User: A tyrosine among phenylalanines marks the site on this target, a LytR/AlgR family response regulator transcription factor from Bacteroidota, possibly just one domain of it.

Target: MNLIIIEDESIAARRLKKMVQELDPAFNVIALLDSIEKSVKWLQDNPGPDLILLDIELVDGQSFEIFSQVEVQCPVIFTTAYDEYAIKAFKINSIDYLLKPIQEKELAQSLQKFRNLKKVFADKQPVQVNFEALL

Starting minibinder: NEKLRRFRKFLRWRVSRLKKALRRTERQIRDVERELARVGPGNKELQGQWEALMILRGVVSDDLRNHKIALRNVEEELAQ

The two are predicted to dock like this:
Amino acid sequence: MNLIIIEDESIAARRLKKMVQELDPAFNVIALLDSIEKSVKWLQDNPGPDLILLDIELVDGQSFEIFSQVEVQCPVIFTTAYDEYAIKAFKINSIDYLLKPIQEKELAQSLQKFRNLKKVFADKQPVQVNFEALL
Amino acid sequence: NEKLRRFRKFLRWRVSRLKKALRRTERQIRDVERELARVGPGNKELQGQWEALMILRGVVSDDLRNHKIALRNVEEELAQ
């Protein structure tokens, strides 16, 4: 399974790559991208990945702007430095959002949720599934 | 409260995307149900597609509700 990481701090991106690979060697981290501009170009020039780990805030704006410029059909797990109190206020479990600094246990849970959802849809053979909405 | 305003912008975008996804999923469900009515409820491929879409609808609907609550809470905080 091919995964890309979109994170503007290079040390954080490399640490996240190492954590992913240690948790599940079936994931191949095929790109580390540090801006909206580079991410749009990469996604236009390459086959779509199976999963994206995406910082909500990047140096050149909020990362959701990527989706106005390119179609993405794979799941996205958002990473964020936003205050935990806002996430707790609506009882979104950490699986949908990874609060920075990213902890190994929370990353493992989010990756497992992704694998479980992918298995459910593969077994049902849906006509067309937009995985972006699953996040 | 610039961080909170940026988070509100992200939540508004997310709610909008989830609403679109829910409408798309519900349209796909209607299409499969119409086809099942035409060919018979015993078609296993169409039944499997229907079941997957029902799961997807549930996931998207729950996520939309949670994000709407979060957005309301953020907007109330900003209004104080």

How do they fit together?

Model: All structures and binding effects here are computed, not measured. That tyrosine, target Tyr97, meets both binder helices. From the first, Phe10 rests against it and target Ile56, Phe64 and Phe78, flanked by binder Phe7 and Trp13. The second hydrogen-bonds to it through His67 and also covers target Val120, Phe121 and Lys124. Each variant mutates the best binder so far, the parent sequence.

User: Does binding survive glutamine in place of Asp63 and phenylalanine in place of Asn73?

Model: Yes, it is predicted to stay about the same. On the second helix, Gln63 removes a negative charge near target Asp96 but makes only glancing contacts. Phe73 reaches target Ala86, whereas asparagine grazed Ala89. Neither mutation is kept.

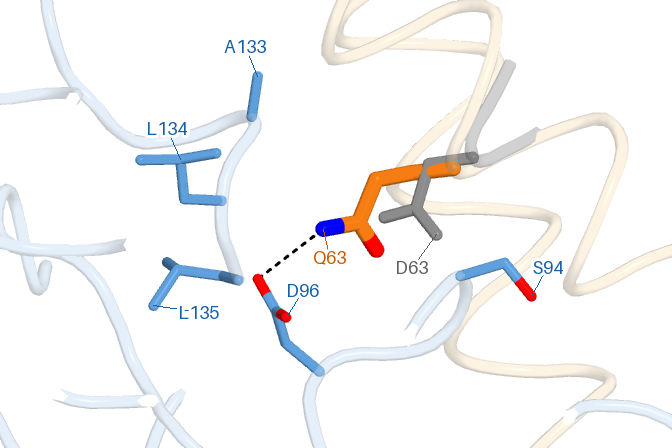
Glutamine in place of Asp63, with the old side chain gray, the new one orange, and target residues including Ser94, Asp96 and Leu134 blue. In every panel, a dashed line is a polar contact in that particular model; the text goes by what most predictions agree on, which may be fewer bonds.

User: Describe the affinity change with glutamine in place of Lys9, glutamate in place of Arg24 and arginine in place of Glu51.

Model: Predicted affinity falls, so the parent sequence stays. Glu51 formed a salt bridge with target Lys124, which a positive arginine cannot replace. That may explain the drop, though Glu24 also loses a faint contact with target Asn130. Gln9 still lies against target Phe64.

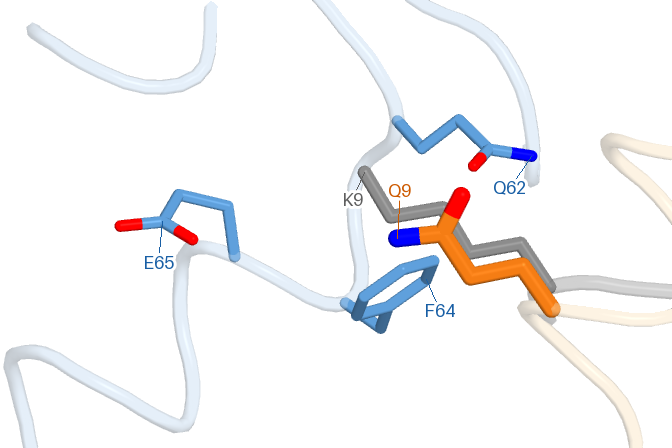
Glutamine in place of Lys9, near target Gln62, Phe64 and Glu65.

User: With methionine in place of Val59 and threonine in place of Val60, does the binder bind more or less avidly?

Model: Apparently neither; modelled binding looks unchanged. Met59 reaches target Leu117, whereas valine only brushed Leu134, but polar Thr60 gives up packing against target Ala133. The effects may cancel, and neither is carried forward.

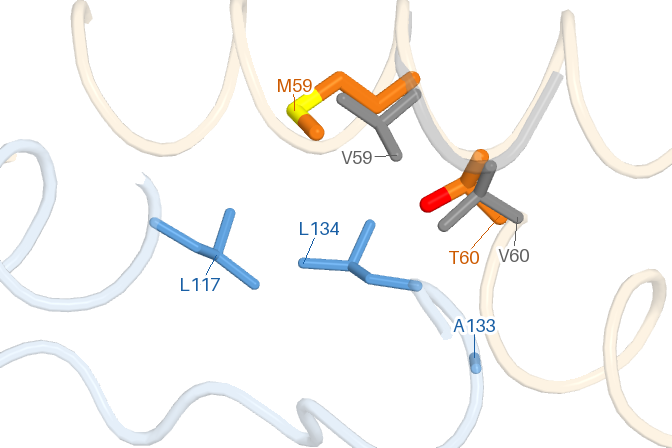
Methionine in place of Val59 and threonine in place of Val60, near target Leu117, Ala133 and Leu134.

User: Would isoleucine in place of Leu4 and asparagine in place of Arg24 count as affinity-maturing?

Model: No, predicted affinity stays flat, and the parent sequence stands. These first-helix positions lose their contacts with target Tyr85 and Asn130, respectively, which were probably too light to matter much.

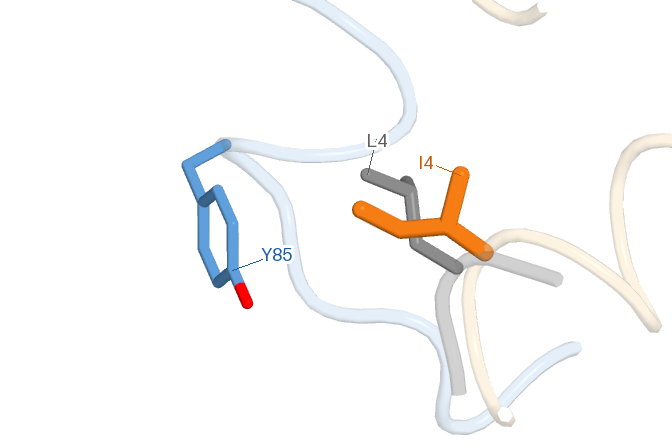
Isoleucine in place of Leu4, near target Tyr85.

User: I'm worried that proline in place of Arg17, glutamine in place of Gly48 and phenylalanine in place of Ile55 might wreck binding. Should I be?

Model: Yes, binding is predicted to worsen, and the variant is dropped. Arg17 and Gly48 skimmed the target, while Ile55 sat against target Val120. No reliable arrangement emerges to show new contacts. Proline may disrupt the first helix, or the bulkier phenylalanine may fit poorly.

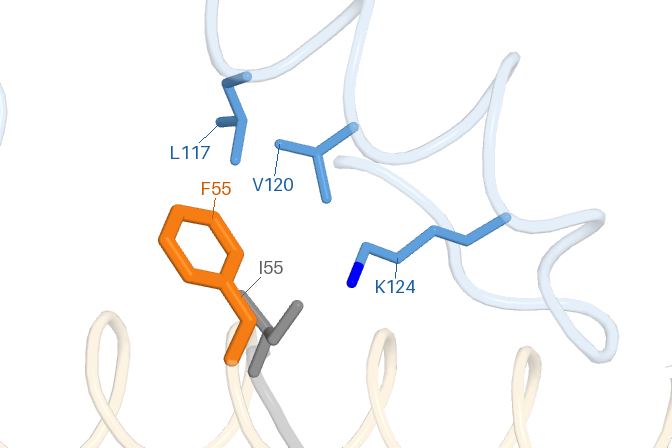
Phenylalanine in place of Ile55, near target Leu117, Val120 and Lys124.

User: Does binding survive glutamate in place of Phe10, lysine in place of Arg14 and lysine in place of Ala21?

Model: No, predicted binding weakens greatly, so the parent sequence stays. Phe10 occupied the hydrophobic patch, Arg14 hydrogen-bonded to the backbone of target Leu135, and Ala21 grazed target Ala133. The variant cannot be placed with confidence. Burying a charge at position 10 is a plausible cause, though it is not isolated.

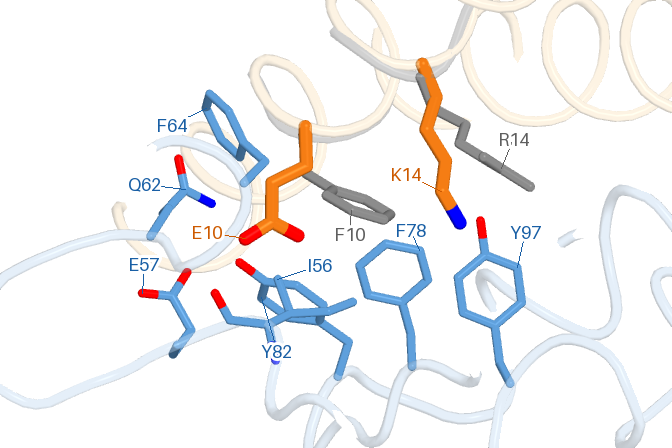
Glutamate in place of Phe10 and lysine in place of Arg14, overlaid on the parent's pose near target Ile56, Phe64, Phe78 and Tyr97.

User: What happens to affinity with glutamate in place of Arg24 and tyrosine in place of Asp63?

Model: Predicted affinity holds steady, and neither is kept. Tyr63 trades the like-charge pairing for hydrogen bonds to target Asp96 and the Leu134 backbone. Perhaps offsetting that, binder Ile55 leaves target Val120, and Glu24 has no lasting contact.

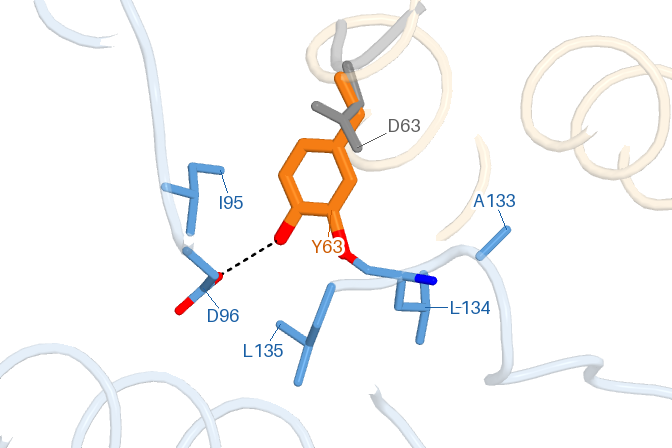
Tyrosine in place of Asp63, near target Asp96 and Leu134.

User: With methionine in place of Arg14 and serine in place of Ala21, is binding more or less avid?

Model: Neither, by the predictions, so the parent sequence remains. Met14 loses arginine's hydrogen bond but lies against target Phe78 and Leu135, and Ser21 meets target Ala133 more fully. Packing may make up for the missing bond.

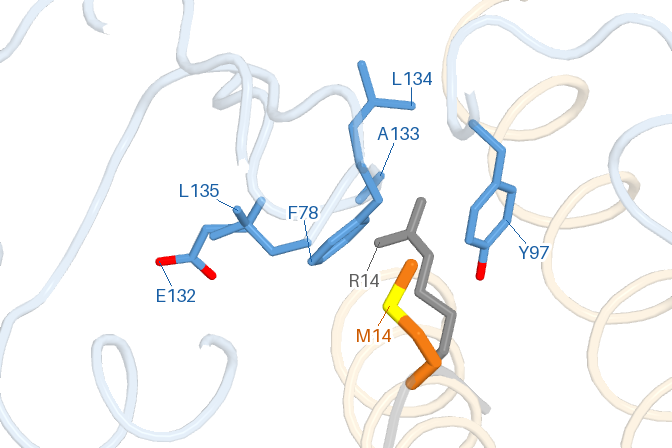
Methionine in place of Arg14, near target Phe78 and Leu135.

User: Would tyrosine in place of Phe10 and tryptophan in place of Glu51 mature affinity?

Model: No, they sharply erode predicted affinity and are discarded. There is no trustworthy model of this complex. Tyrosine's hydroxyl may be unwelcome in the hydrophobic patch, but tryptophan also removes the salt bridge to target Lys124, so the blame cannot be assigned.

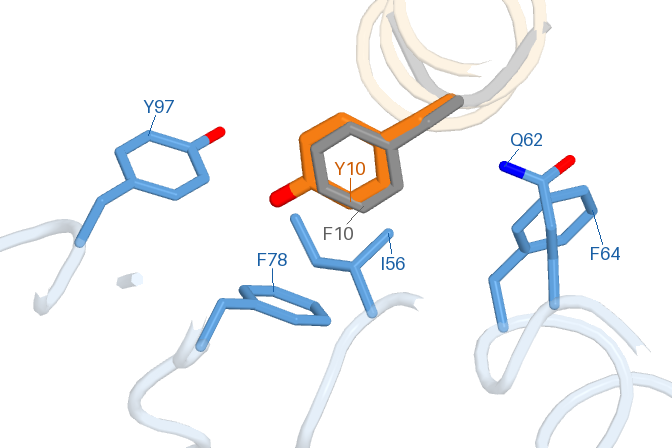
Tyrosine in place of Phe10, overlaid on the parent's pose near target Ile56, Phe64, Phe78 and Tyr97.

User: Should I worry about asparagine in place of Asp63 and phenylalanine in place of Asn73?

Model: No, they are expected to enhance binding, and this becomes the parent sequence. Asn63 sheds the charge near target Asp96 and hydrogen-bonds to the backbone of target Ala133 and Leu134. Phe73 settles against target Ala89. The earlier glutamine variant differs only at position 63, suggesting that the shorter amide suits this backbone better.

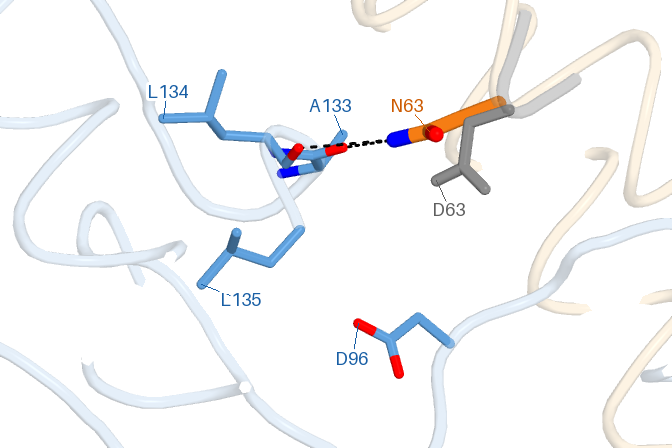
Asparagine in place of Asp63, near target Asp96, Ala133 and Leu134.

User: Does binding survive aspartate in place of Arg14 and tyrosine in place of Leu56 intact?

Model: No, it is predicted to weaken, and neither is kept. In this parent, Arg14 leans on target Phe78 and forms a salt bridge with Glu132; aspartate loses the bridge and most of the packing. Tyr56 retains leucine's contacts with target Phe121 and Val129 and adds backbone hydrogen bonds, but binder Val59 and Asn63 lose interactions with target Leu134. Either mutation could be responsible.

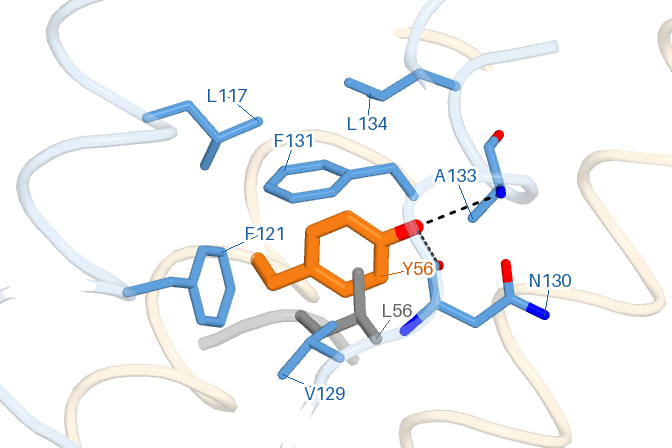
Tyrosine in place of Leu56, near target Phe121, Val129, Asn130 and Ala133.

User: Describe the affinity change with histidine in place of Arg17, alanine in place of Leu56 and isoleucine in place of Val60.

Model: Predicted affinity rises, and all three enter the parent sequence. Ile60 nestles against target Ala133 and Leu134, where the parent's valine had no stable contact. Ala56 largely withdraws from target Phe121 and Val129, and His17 exchanges a salt bridge with target Glu132 for packing. Binder Ala21 and Thr25 gain hydrogen bonds to target Asn130, so redistributing bulk may seat this target loop better.

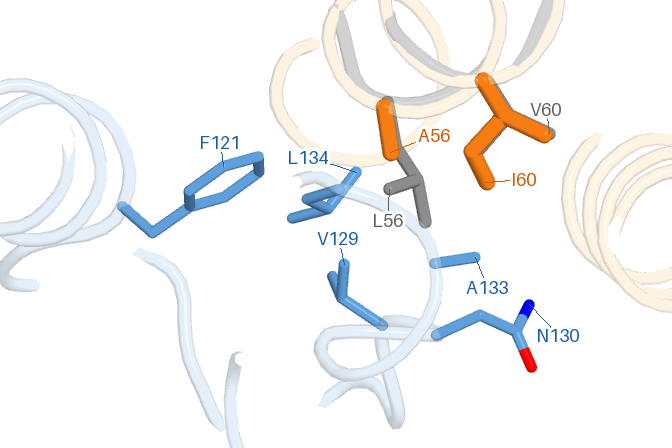
Alanine in place of Leu56 and isoleucine in place of Val60, near target Phe121, Val129, Ala133 and Leu134.

User: With asparagine in place of Gly48 and methionine in place of Val59, does it bind more or less avidly?

Model: More avidly, the predictions suggest, and both are carried forward. Met59 keeps valine's contact with target Leu134 and extends to Leu117, while Asn48 only skims target Asp123 and Lys124. Binder Phe10 also regains target Phe64, a contact lost in the previous step. Bridging two leucines may help, but methionine brought no gain alongside Thr60, so its neighbors or Asn48 may matter too.

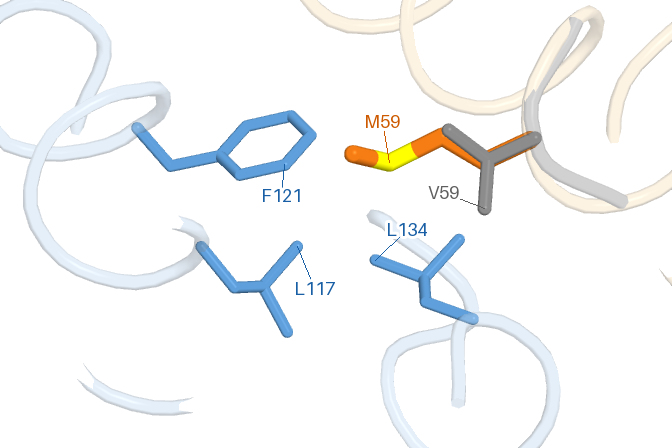
Methionine in place of Val59, near target Leu117, Phe121 and Leu134.

User: Would glutamate in place of Lys19 and serine in place of Ala21 be affinity-maturing?

Model: No, they erode predicted affinity and are dropped. Position 19 has no consistent target contact either way. Ser21 hydrogen-bonds to target Asn130, where alanine packed, but binder Thr25 loses its own bond there and Phe10 leaves target Phe64. Serine was tolerated in an earlier variant, so any cost may depend on how the loop now sits.

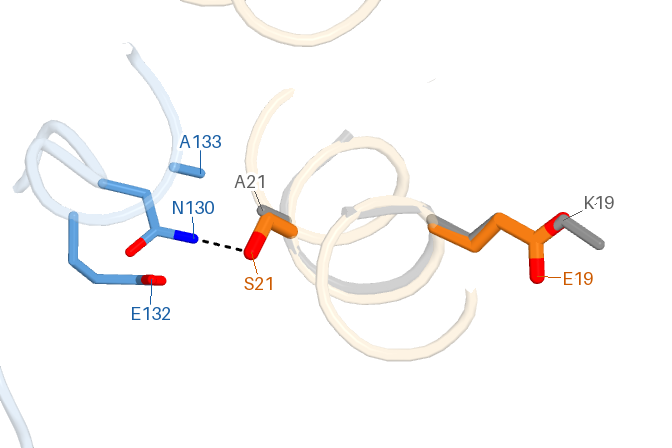
Serine in place of Ala21 and glutamate in place of Lys19, with target Asn130, Glu132 and Ala133.

User: I'm worried about aspartate in place of Leu11 and histidine in place of Ile69. Should I be?

Model: Yes, computed binding worsens, so the parent sequence stays. His69 meets target Asn93 as isoleucine did. Leu11 only brushed target Ile95 and Tyr97, yet a charge there may unsettle the hydrophobic patch: binder Phe7 loses target Ile56 and Tyr97, and binder Phe10 loses target Phe64.

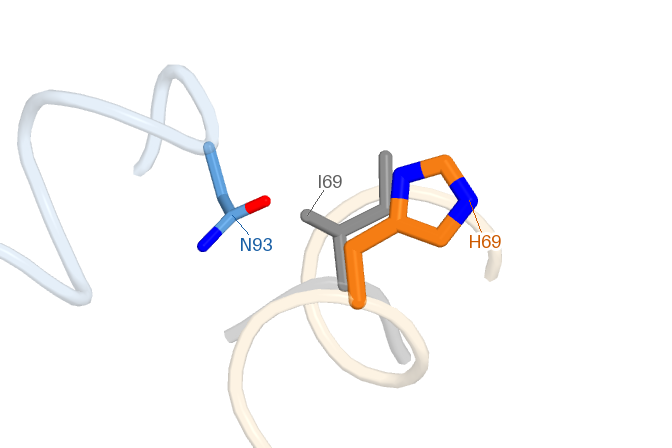
Histidine in place of Ile69, near target Asn93.

User: Does binding survive methionine in place of Leu4 and proline in place of Ala56?

Model: No, modelled binding weakens, and neither is kept. Met4 gives up the packing that leucine now makes with target Tyr85. Pro56 touches target Phe121 and Val129 more than alanine did, but may strain the second helix. Binder Phe7 and Phe10 again lose part of the hydrophobic patch.

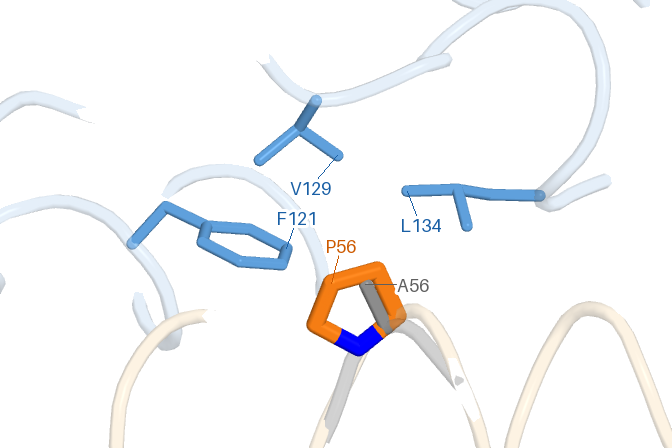
Proline in place of Ala56, near target Phe121, Val129 and Leu134.

User: How does affinity change with serine in place of Arg6 and leucine in place of Trp13?

Model: Predicted affinity falls, leaving the parent sequence as it is. Ser6 hydrogen-bonds to target Glu57 and Gln62 but cannot reproduce arginine's salt bridge to that glutamate. Tryptophan spanned target Phe64 and Phe67, while leucine reaches only Phe64. Both losses may contribute.

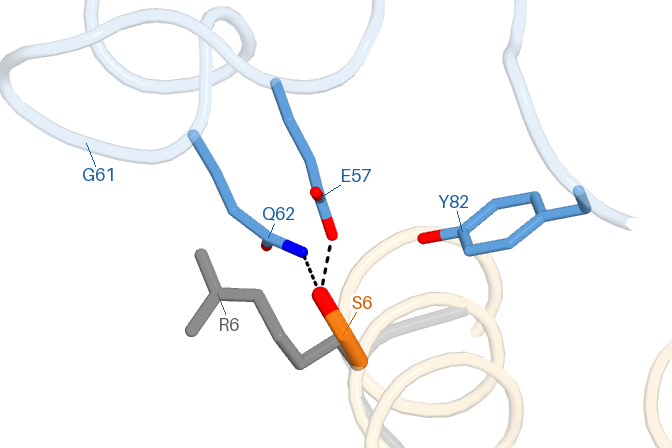
Serine in place of Arg6, near target Glu57 and Gln62.

User: Which design comes out best overall?

Model: The one carrying His17, Asn48, Ala56, Met59, Ile60, Asn63 and Phe73. It is predicted to bind far better than the start, with a confidently modelled interface.

Final binder: NEKLRRFRKFLRWRVSHLKKALRRTERQIRDVERELARVGPGNKELQNQWEALMIARGMISDNLRNHKIALRFVEEELAQ

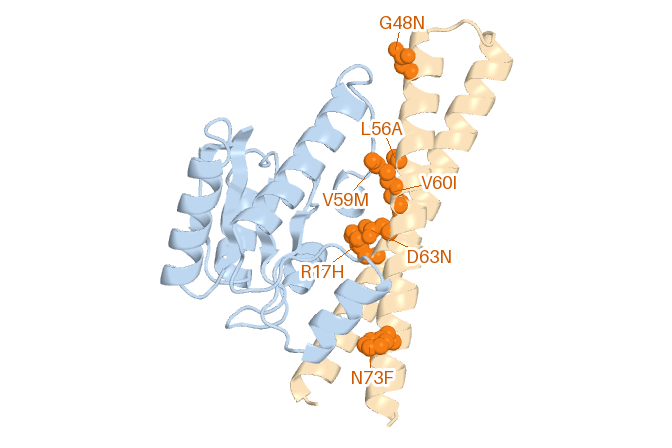
The whole final complex, with the target pale blue, the binder pale orange and side chains that differ from the start as orange spheres.

User: What does this target want from a binder?

Model: On the first helix, the predictions favor aromatic side chains at binder positions 7, 10 and 13, covering the hydrophobic surface around target Phe64, Phe78 and Tyr97. Arginines at positions 6 and 14 border that patch, although a variant with methionine at 14 is tolerated.

On the second helix, they favor a combination of small alanine at 56 with larger hydrophobic residues at 59 and 60, against target Leu117, Ala133 and Leu134. A short, neutral amide at 63, bonding to the target backbone, has the most direct support, and binder His67 keeps its hydrogen bond to target Tyr97.

Because the mutations come in groups, the cautions are inferences. The predictions favor avoiding proline within either helix, charged or hydroxyl-bearing residues at 10, aspartate at 11 or 14, and replacements for Arg6 or Glu51 that cannot pair with target Glu57 or Lys124.